Shaping a nanobody against the protein Q9P4D8

This largely helical site on the target, UniProt entry Q9P4D8, poses a problem of mixed chemistry. Acidic and basic side chains lie among leucines, valines and isoleucines, so a binder has to cover nonpolar surface while finding partners for the charged groups it screens from water.

Target sequence: MDFMKPETVLDLGNIRDALVRMEDTIIFNFIERSQFYASPSVYKVNQFPIPNFDGSFLDWLLSQHERIHSQVRRYDAPDEVPFFPNVLEKTFLPKINYPSVLASYADEINVNKEILKIYTSEIVPGIAAGSGEQEDNLGSCAMADIECLQSLSRRIHFGRFVAEAKFISEGDKIVDLIKKRDVEGIEALITNAEVEKRILDRLLEKGRAYGTDPTLKFTQHIQSKVKPEVIVKIYKDFVIPLTKKVEVDYLLRRLEDEEDDDATQKSGGYVDRFLSSGLY

Starting nanobody sequence: QVQLVESGGGLVQAGGSLRLSCAASGFTFRSYAMAWFRRAPGKEREFVAYIYWSGGRTDYTDSVKGRFTISRDHAKNTVSLQMNSLRPEDTAVYYCAKDWGFEETYFDHWGQGTRVTVSA

This is the structural model for those sequences.
Amino acid sequence: MDFMKPETVLDLGNIRDALVRMEDTIIFNFIERSQFYASPSVYKVNQFPIPNFDGSFLDWLLSQHERIHSQVRRYDAPDEVPFFPNVLEKTFLPKINYPSVLASYADEINVNKEILKIYTSEIVPGIAAGSGEQEDNLGSCAMADIECLQSLSRRIHFGRFVAEAKFISEGDKIVDLIKKRDVEGIEALITNAEVEKRILDRLLEKGRAYGTDPTLKFTQHIQSKVKPEVIVKIYKDFVIPLTKKVEVDYLLRRLEDEEDDDATQKSGGYVDRFLSSGLY
Amino acid sequence: QVQLVESGGGLVQAGGSLRLSCAASGFTFRSYAMAWFRRAPGKEREFVAYIYWSGGRTDYTDSVKGRFTISRDHAKNTVSLQMNSLRPEDTAVYYCAKDWGFEETYFDHWGQGTRVTVSA
Repeated sequence: MDFMKPETVLDLGNIRDALVRMEDTIIFNFIERSQFYASPSVYKVNQFPIPNFDGSFLDWLLSQHERIHSQVRRYDAPDEVPFFPNVLEKTFLPKINYPSVLASYADEINVNKEILKIYTSEIVPGIAAGSGEQEDNLGSCAMADIECLQSLSRRIHFGRFVAEAKFISEGDKIVDLIKKRDVEGIEALITNAEVEKRILDRLLEKGRAYGTDPTLKFTQHIQSKVKPEVIVKIYKDFVIPLTKKVEVDYLLRRLEDEEDDDATQKSGGYVDRFLSSGLY
Repeated sequence: QVQLVESGGGLVQAGGSLRLSCAASGFTFRSYAMAWFRRAPGKEREFVAYIYWSGGRTDYTDSVKGRFTISRDHAKNTVSLQMNSLRPEDTAVYYCAKDWGFEETYFDHWGQGTRVTVSA
């Protein structure tokens, strides 16, 4: 998938390959975070005397990472969604003009506040080594948290690309539901229980493989701390539902990019232009 | 209402060729990946060939690689399976299927099938 080549972005093979790789990254990041205790002080507002800042240690560290990375174009990429949009700064590098694949409001579809809340209240307690503090590793713990949060954010907000692909294919049905503001109807149209079951079954297999892979002997004591069923539960209860929320929120606004009342005609033209490139 | 209608099956001698066709209607054909499956007598349905919606990417089960070719025609809304160097073990009912899945494959509609018999 190459964001400079729009025809590669909504290709179903590339979408599936990207989703599979994001799973591997999330599992790896959960295993790395599981080496630390829950360390609730990392997430407590004003636990540490951080100058000119009102928030948690994680909030501060992540916000500084995002501020610096924005200056080198990280959040100009279509697949990067910030946790702290208000800290982003202008890049000092030459601008990259990514072709538009998503709707103009795509960067406003942002559930990172919900991700951060669920991560600290539900995911960390489920994967941590224990419930206590680990004061000599606060920085390393928070860095592992950042990797988890960023990989979760990328996977969940990838729902915007999936939603656009579904709109191109099912536009006539989706347009009617958008006009009716039928949230439940949109969710039902984009959901397939067998597809979700296959995702969860694959996660169970991957979680077992990572826990028993003999090539990872030097990390074997690390891998055994995260049960595969916990990874599956996190996906089932949080990742999949939040991804569907992103898809629904994206689709509900999809007609805002249309210049007239008949988005179906534009959707058909959109598909024709996309397919006529000869690369799908 | 989605419809998939297979044709082109029949009796052929080993080493022979057949071309199967699947006529599609009731959906935006060019937007969906398509597949062929087969069911031999007394066996479960198995994957044969897959073609992505762009037509540029294909996949085959190992036993048919190099002998079968899947193709699609957007103007006619058809998917075809060219079967060469046929063997008796290719004897089956062949089904056309539509893949709705975006995150994973999911075949939501199936044709009634066309019978292929390969005699020794």

Structures and outcomes here are computed, not measured, with each effect coming from a comparison of predicted interfaces. Each variant is made from the baseline, the best design so far, and judged against it. Mutations are always in the binder, and numbering runs sequentially along each chain rather than following an antibody scheme.

Variant 1. With glycine in place of Ala33 and serine in place of Trp53, the nanobody is more likely to bind, by the model. Position 33, in CDR1, has no stable contact either way, while CDR2 gives up the tryptophan's packing against target Leu12, Phe274 and Leu275. In CDR3, binder Phe102 leaves target Leu12 and gains Val162 and Ile190. The smaller residues may let the loops settle differently, though neither can be credited alone. Both enter the baseline.

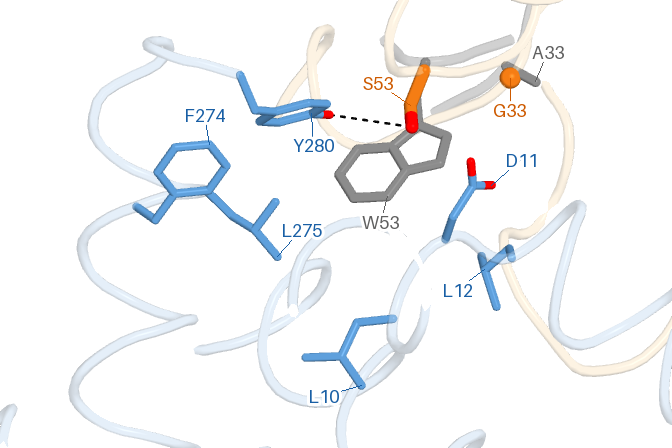
Serine in place of Trp53 and glycine in place of Ala33, with old side chains gray, new ones orange and target residues, including Leu12, Phe274 and Leu275, blue. These views use one predicted model apiece and draw its polar contacts as dashes; the text counts only contacts that most of the models share.

Variant 2. Glutamate in place of Asp59 leaves the modelled likelihood of binding about the same. This CDR2 position keeps its charge, and neither acid steadily reaches the target. The baseline retains aspartate.

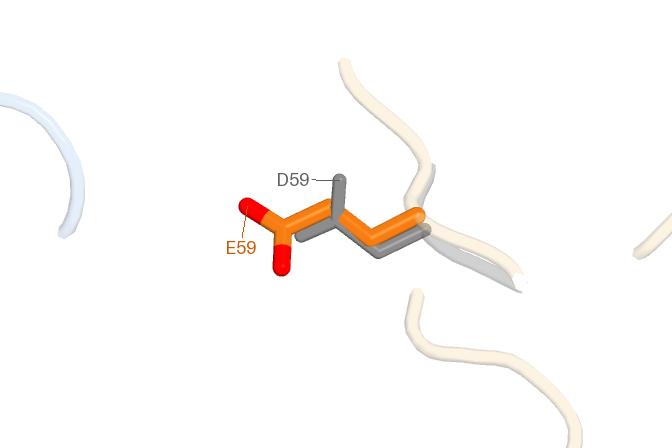
Glutamate in place of Asp59, with no target residue near enough to draw.

Variant 3. Glutamate in place of Phe102 makes binding far less likely, by the model. In the baseline, this CDR3 residue rests against target Val162, Lys166, Ile190 and Glu247, and its backbone hydrogen-bonds to Arg16. The variant cannot be placed on the target with confidence. Losing the ring's broad surface and bringing a negative charge near target Glu247 are both plausible costs. Phenylalanine stays.

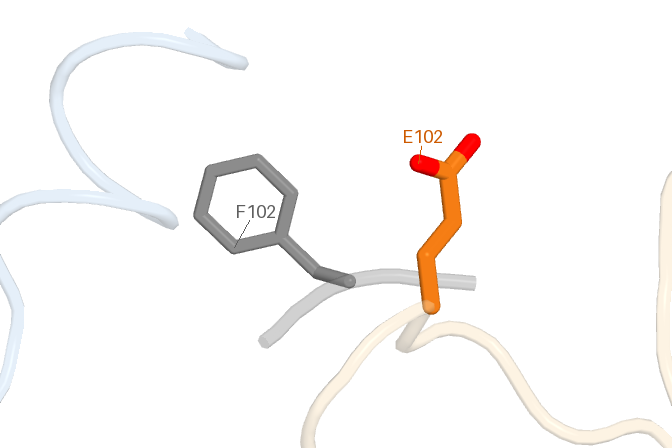
Glutamate in place of Phe102, with the old binder overlaid on the new pose and no target residue close enough to show.

Variant 4. Alanine in place of Gly33, asparagine in place of Ser54 and serine in place of Gly55 give a design predicted to be less likely to bind. In CDR2, the asparagine gains contact with target Asp11, while the other two positions still have no regular partner. These contacts do not explain the decline, and all three mutations are dropped.

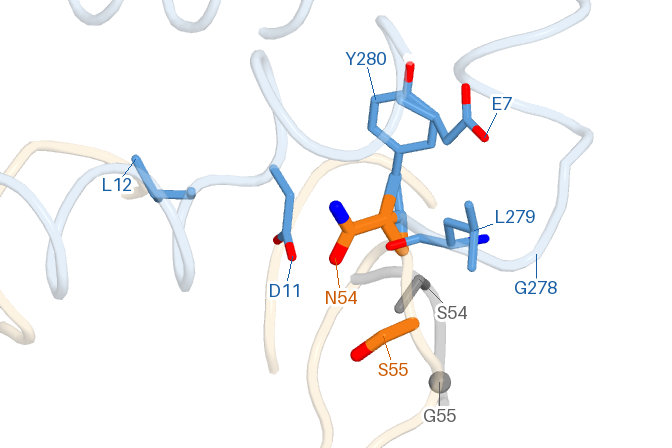
Asparagine in place of Ser54 and serine in place of Gly55, with target residues including Asp11, Leu12 and Tyr280.

Variant 5. Combining arginine in place of Thr28, glutamate in place of Asp59 and tyrosine in place of His109 makes binding about as likely as before, by the model. In CDR1, the threonine only grazes target Ser169, whereas the longer arginine hydrogen-bonds to the backbone of target Ile168. The other two positions stay unengaged. Binder Ser31 and Ser53 also gain hydrogen bonds, but Thr105 loses one, perhaps offsetting the gains. The baseline is unchanged.

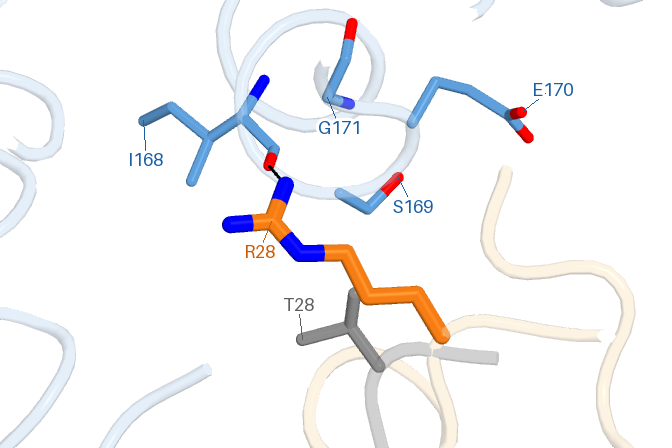
Arginine in place of Thr28, beside target Ile168, Ser169, Glu170 and Gly171.

Variant 6. Serine in place of Gly33 makes the nanobody more likely to bind, according to the model. Glycine has no lasting contact, and serine merely brushes target Leu12. Elsewhere, binder Tyr50, Ser54 and Trp100 gain hydrogen bonds to target Arg16, Asp11 and Glu170, respectively, while some CDR3 contacts disappear. The benefit may be indirect, since serine restricts the backbone more than glycine does. Ser33 joins the baseline.

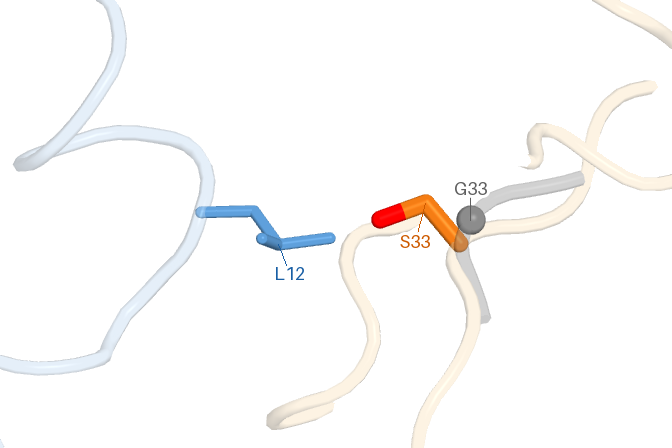
Serine in place of Gly33, near target Leu12.

Variant 7. Lysine in place of Thr28 brings no clear change in the predicted chance of binding. Glancing contacts with target Ser169 and Gly268 give way to a hydrogen bond to the Ile168 backbone, while binder Trp100 loses its bond to target Glu170. A new bond from a flexible side chain may only just repay the cost of holding it still. The mutation is not adopted here.

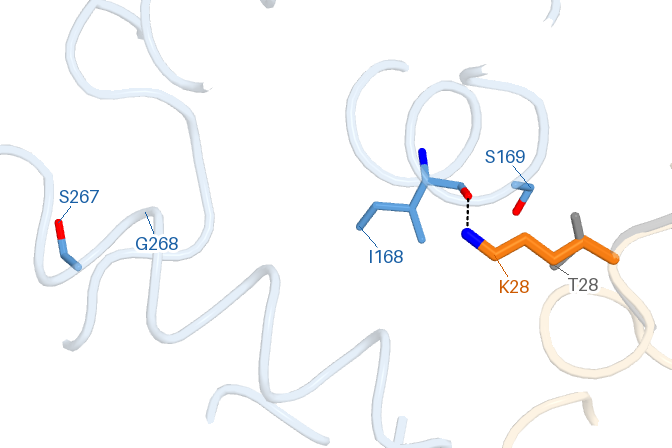
Lysine in place of Thr28, with target Ile168, Ser169, Ser267 and Gly268.

Variant 8. With alanine in place of Ser33 and tyrosine in place of Phe102, the model finds binding far less likely. Alanine skims target Leu12 as serine does. Tyrosine keeps the ring's packing against target Leu12, Ala165 and Lys166, but hydrogen-bonds to Ser169 instead of packing against it. Its hydroxyl may be awkward to accommodate, although the alanine could also be responsible. Neither mutation is kept.

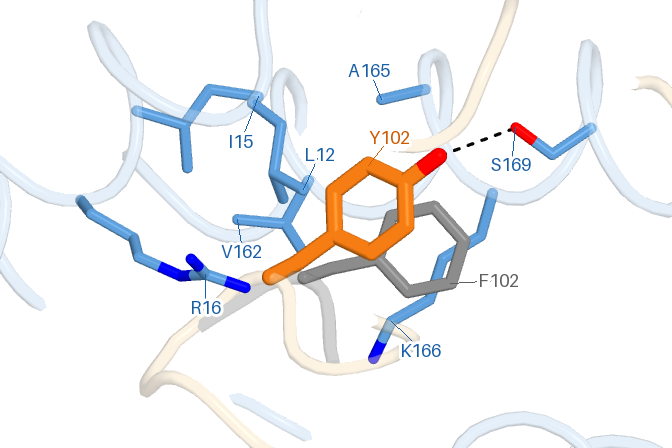
Tyrosine in place of Phe102, among target residues including Leu12, Ala165, Lys166 and Ser169.

Variant 9. A design with alanine in place of Ser33, glutamate in place of Asp59 and valine in place of Thr105 is far less likely to bind, by the model. In CDR3, threonine hydrogen-bonds to target Arg16. Valine, similar in shape but lacking the hydroxyl, only lies against it, though the backbone bond to target Arg198 survives. Depriving a charged group of a polar partner could be costly. However, position 33 also loses its light touch on target Leu12, and its alanine is shared with variant 8, so the cause is unresolved. The baseline stands.

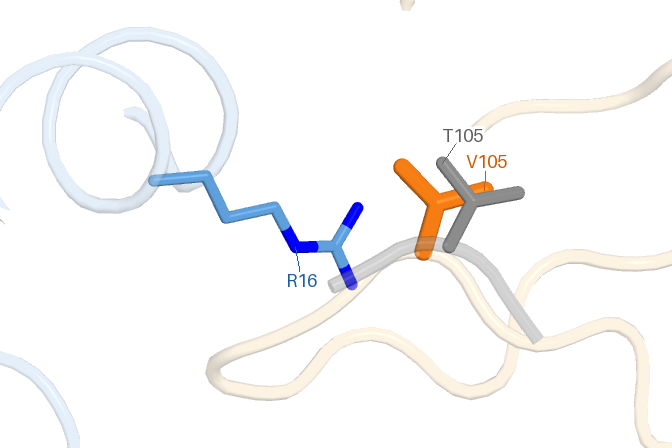
Valine in place of Thr105, next to target Arg16.

Variant 10. Lysine in place of Thr28 together with aspartate in place of Glu104 raises the modelled likelihood of binding. The lysine bonds to the backbone of target Ile168 and leans on Ser169. In CDR3, aspartate preserves the salt bridge to target Arg202 and the packing against Arg198, and its backbone gains a hydrogen bond to Arg16. Since lysine alone makes no clear difference, the shorter acid probably supplies the gain, alone or in concert with it. Both are carried forward.

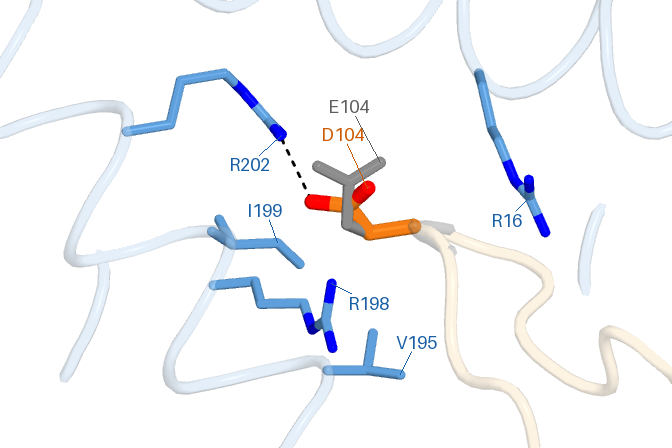
Aspartate in place of Glu104, with target residues including Arg16, Arg198 and Arg202.

Variant 11. Serine in place of Arg57 leaves the nanobody far less likely to bind in the prediction. This CDR2 arginine forms a salt bridge with target Asp17, whereas the short, neutral serine finds no steady partner. Binder Phe102 also loses its backbone bond to target Arg16. New hydrogen bonds from binder Ser53 and Ser54 to target Asp11 apparently cannot compensate, and arginine remains.

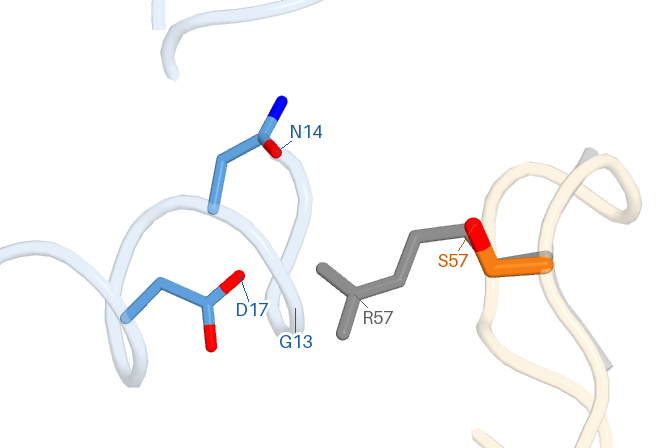
Serine in place of Arg57, with target Gly13, Asn14 and Asp17.

Variant 12. Glycine in place of Ser33, glutamate in place of Asp59 and glutamate in place of Asp104 make binding less likely, by the model. Position 33 loses its faint contact with target Leu12, and position 59 still has none. Binder Glu104 keeps its links to target Arg16 and Arg202, but shifts its packing from Arg198 to Val195 and Ile199 and approaches target Glu23. Repulsion between the two acids may contribute. The variant is set aside.

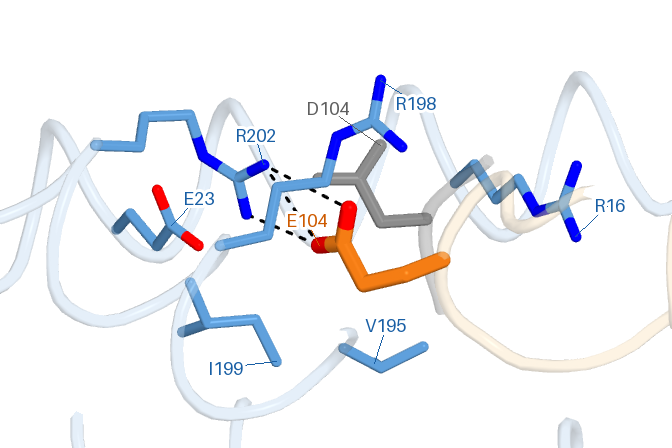
Glutamate in place of Asp104, with target residues including Glu23, Val195, Ile199 and Arg202.

Variant 13. With glutamate in place of Phe102, glutamate in place of Asp104 and leucine in place of Tyr106, binding is predicted to be far less likely. In the baseline, these CDR3 residues grip the target, with the tyrosine lying against target Asn192, Glu194 and Val195. The variant yields no reliable arrangement of the complex. Glutamate at 102 has that effect alone in variant 3, so little can be learned about the leucine. None is retained.

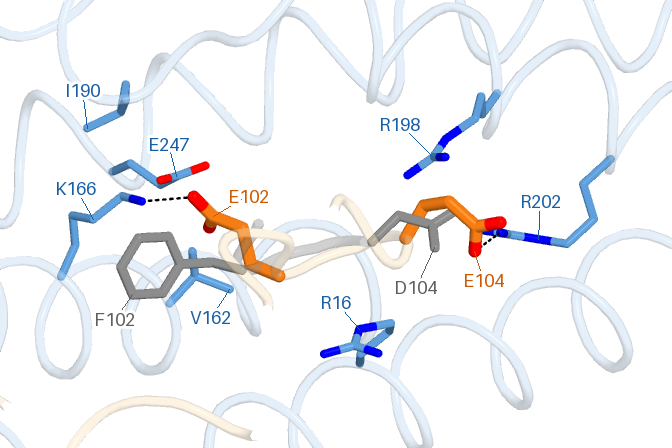
Glutamates in place of Phe102 and Asp104, with target residues including Arg16, Lys166, Arg202 and Glu247.

Variant 14. Glycine in place of Ser33 plus glutamate in place of Asp59 leaves the nanobody about equally likely to bind, by the model. The slight contact between position 33 and target Leu12 goes, and position 59 remains unpaired. Variant 12 differs only in having glutamate at 104, which points to that longer acid as its liability. Serine's earlier advantage over glycine seems to depend on context. The baseline holds.

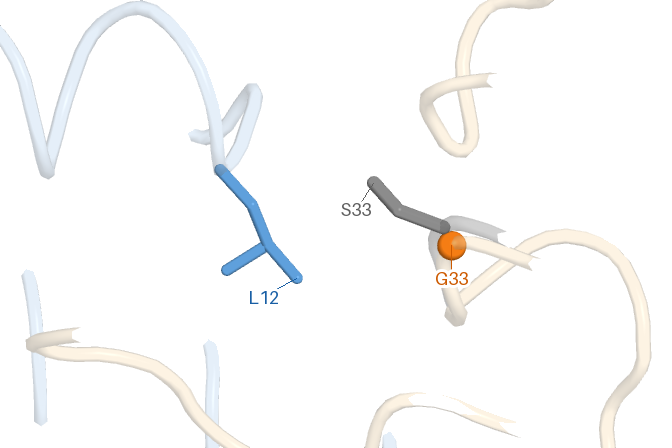
Glycine in place of Ser33, near target Leu12.

The best design overall is variant 10, which has lysine in place of Thr28, serine in place of Ala33, serine in place of Trp53 and aspartate in place of Glu104. By the model, it is far more likely to bind than the starting nanobody, and its interface is predicted with moderate confidence.

Final sequence: QVQLVESGGGLVQAGGSLRLSCAASGFKFRSYSMAWFRRAPGKEREFVAYIYSSGGRTDYTDSVKGRFTISRDHAKNTVSLQMNSLRPEDTAVYYCAKDWGFEDTYFDHWGQGTRVTVSA

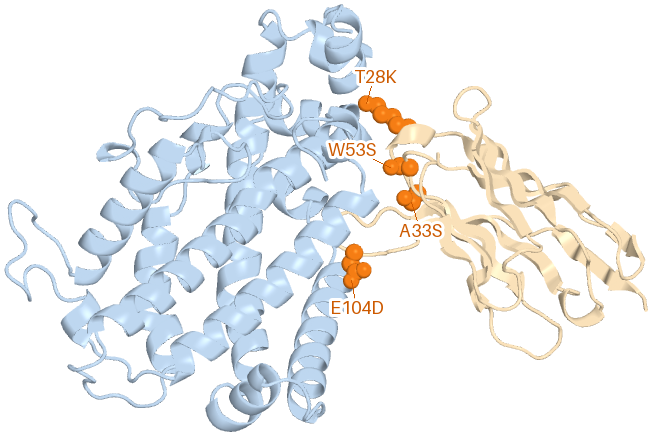
The whole final complex, with the target pale blue, the binder pale orange and side chains that differ from the start as orange spheres.

The predictions favor an interface built around CDR3, with phenylalanine at 102 against target Leu12, Ala165, Lys166 and Ser169, and the short acid aspartate at 104 paired with target Arg202. In CDR2, they favor arginine at 57 opposite target Asp17. Target Arg16 is surrounded by polar partners, including binder Tyr50, Asp99, Thr105 and the CDR3 backbone, a network that looks worth preserving although its members are not tested singly.

At the margins, the favored designs have serine or glycine at binder position 33 and serine at 53, while a long basic residue at 28 and either acid at 59 are tolerated. The predictions argue against an acid at 102, a longer acid at 104 and loss of the arginine at 57. Tyrosine at 102, valine at 105 and a return to alanine at 33 also call for caution, though each is seen only alongside other mutations.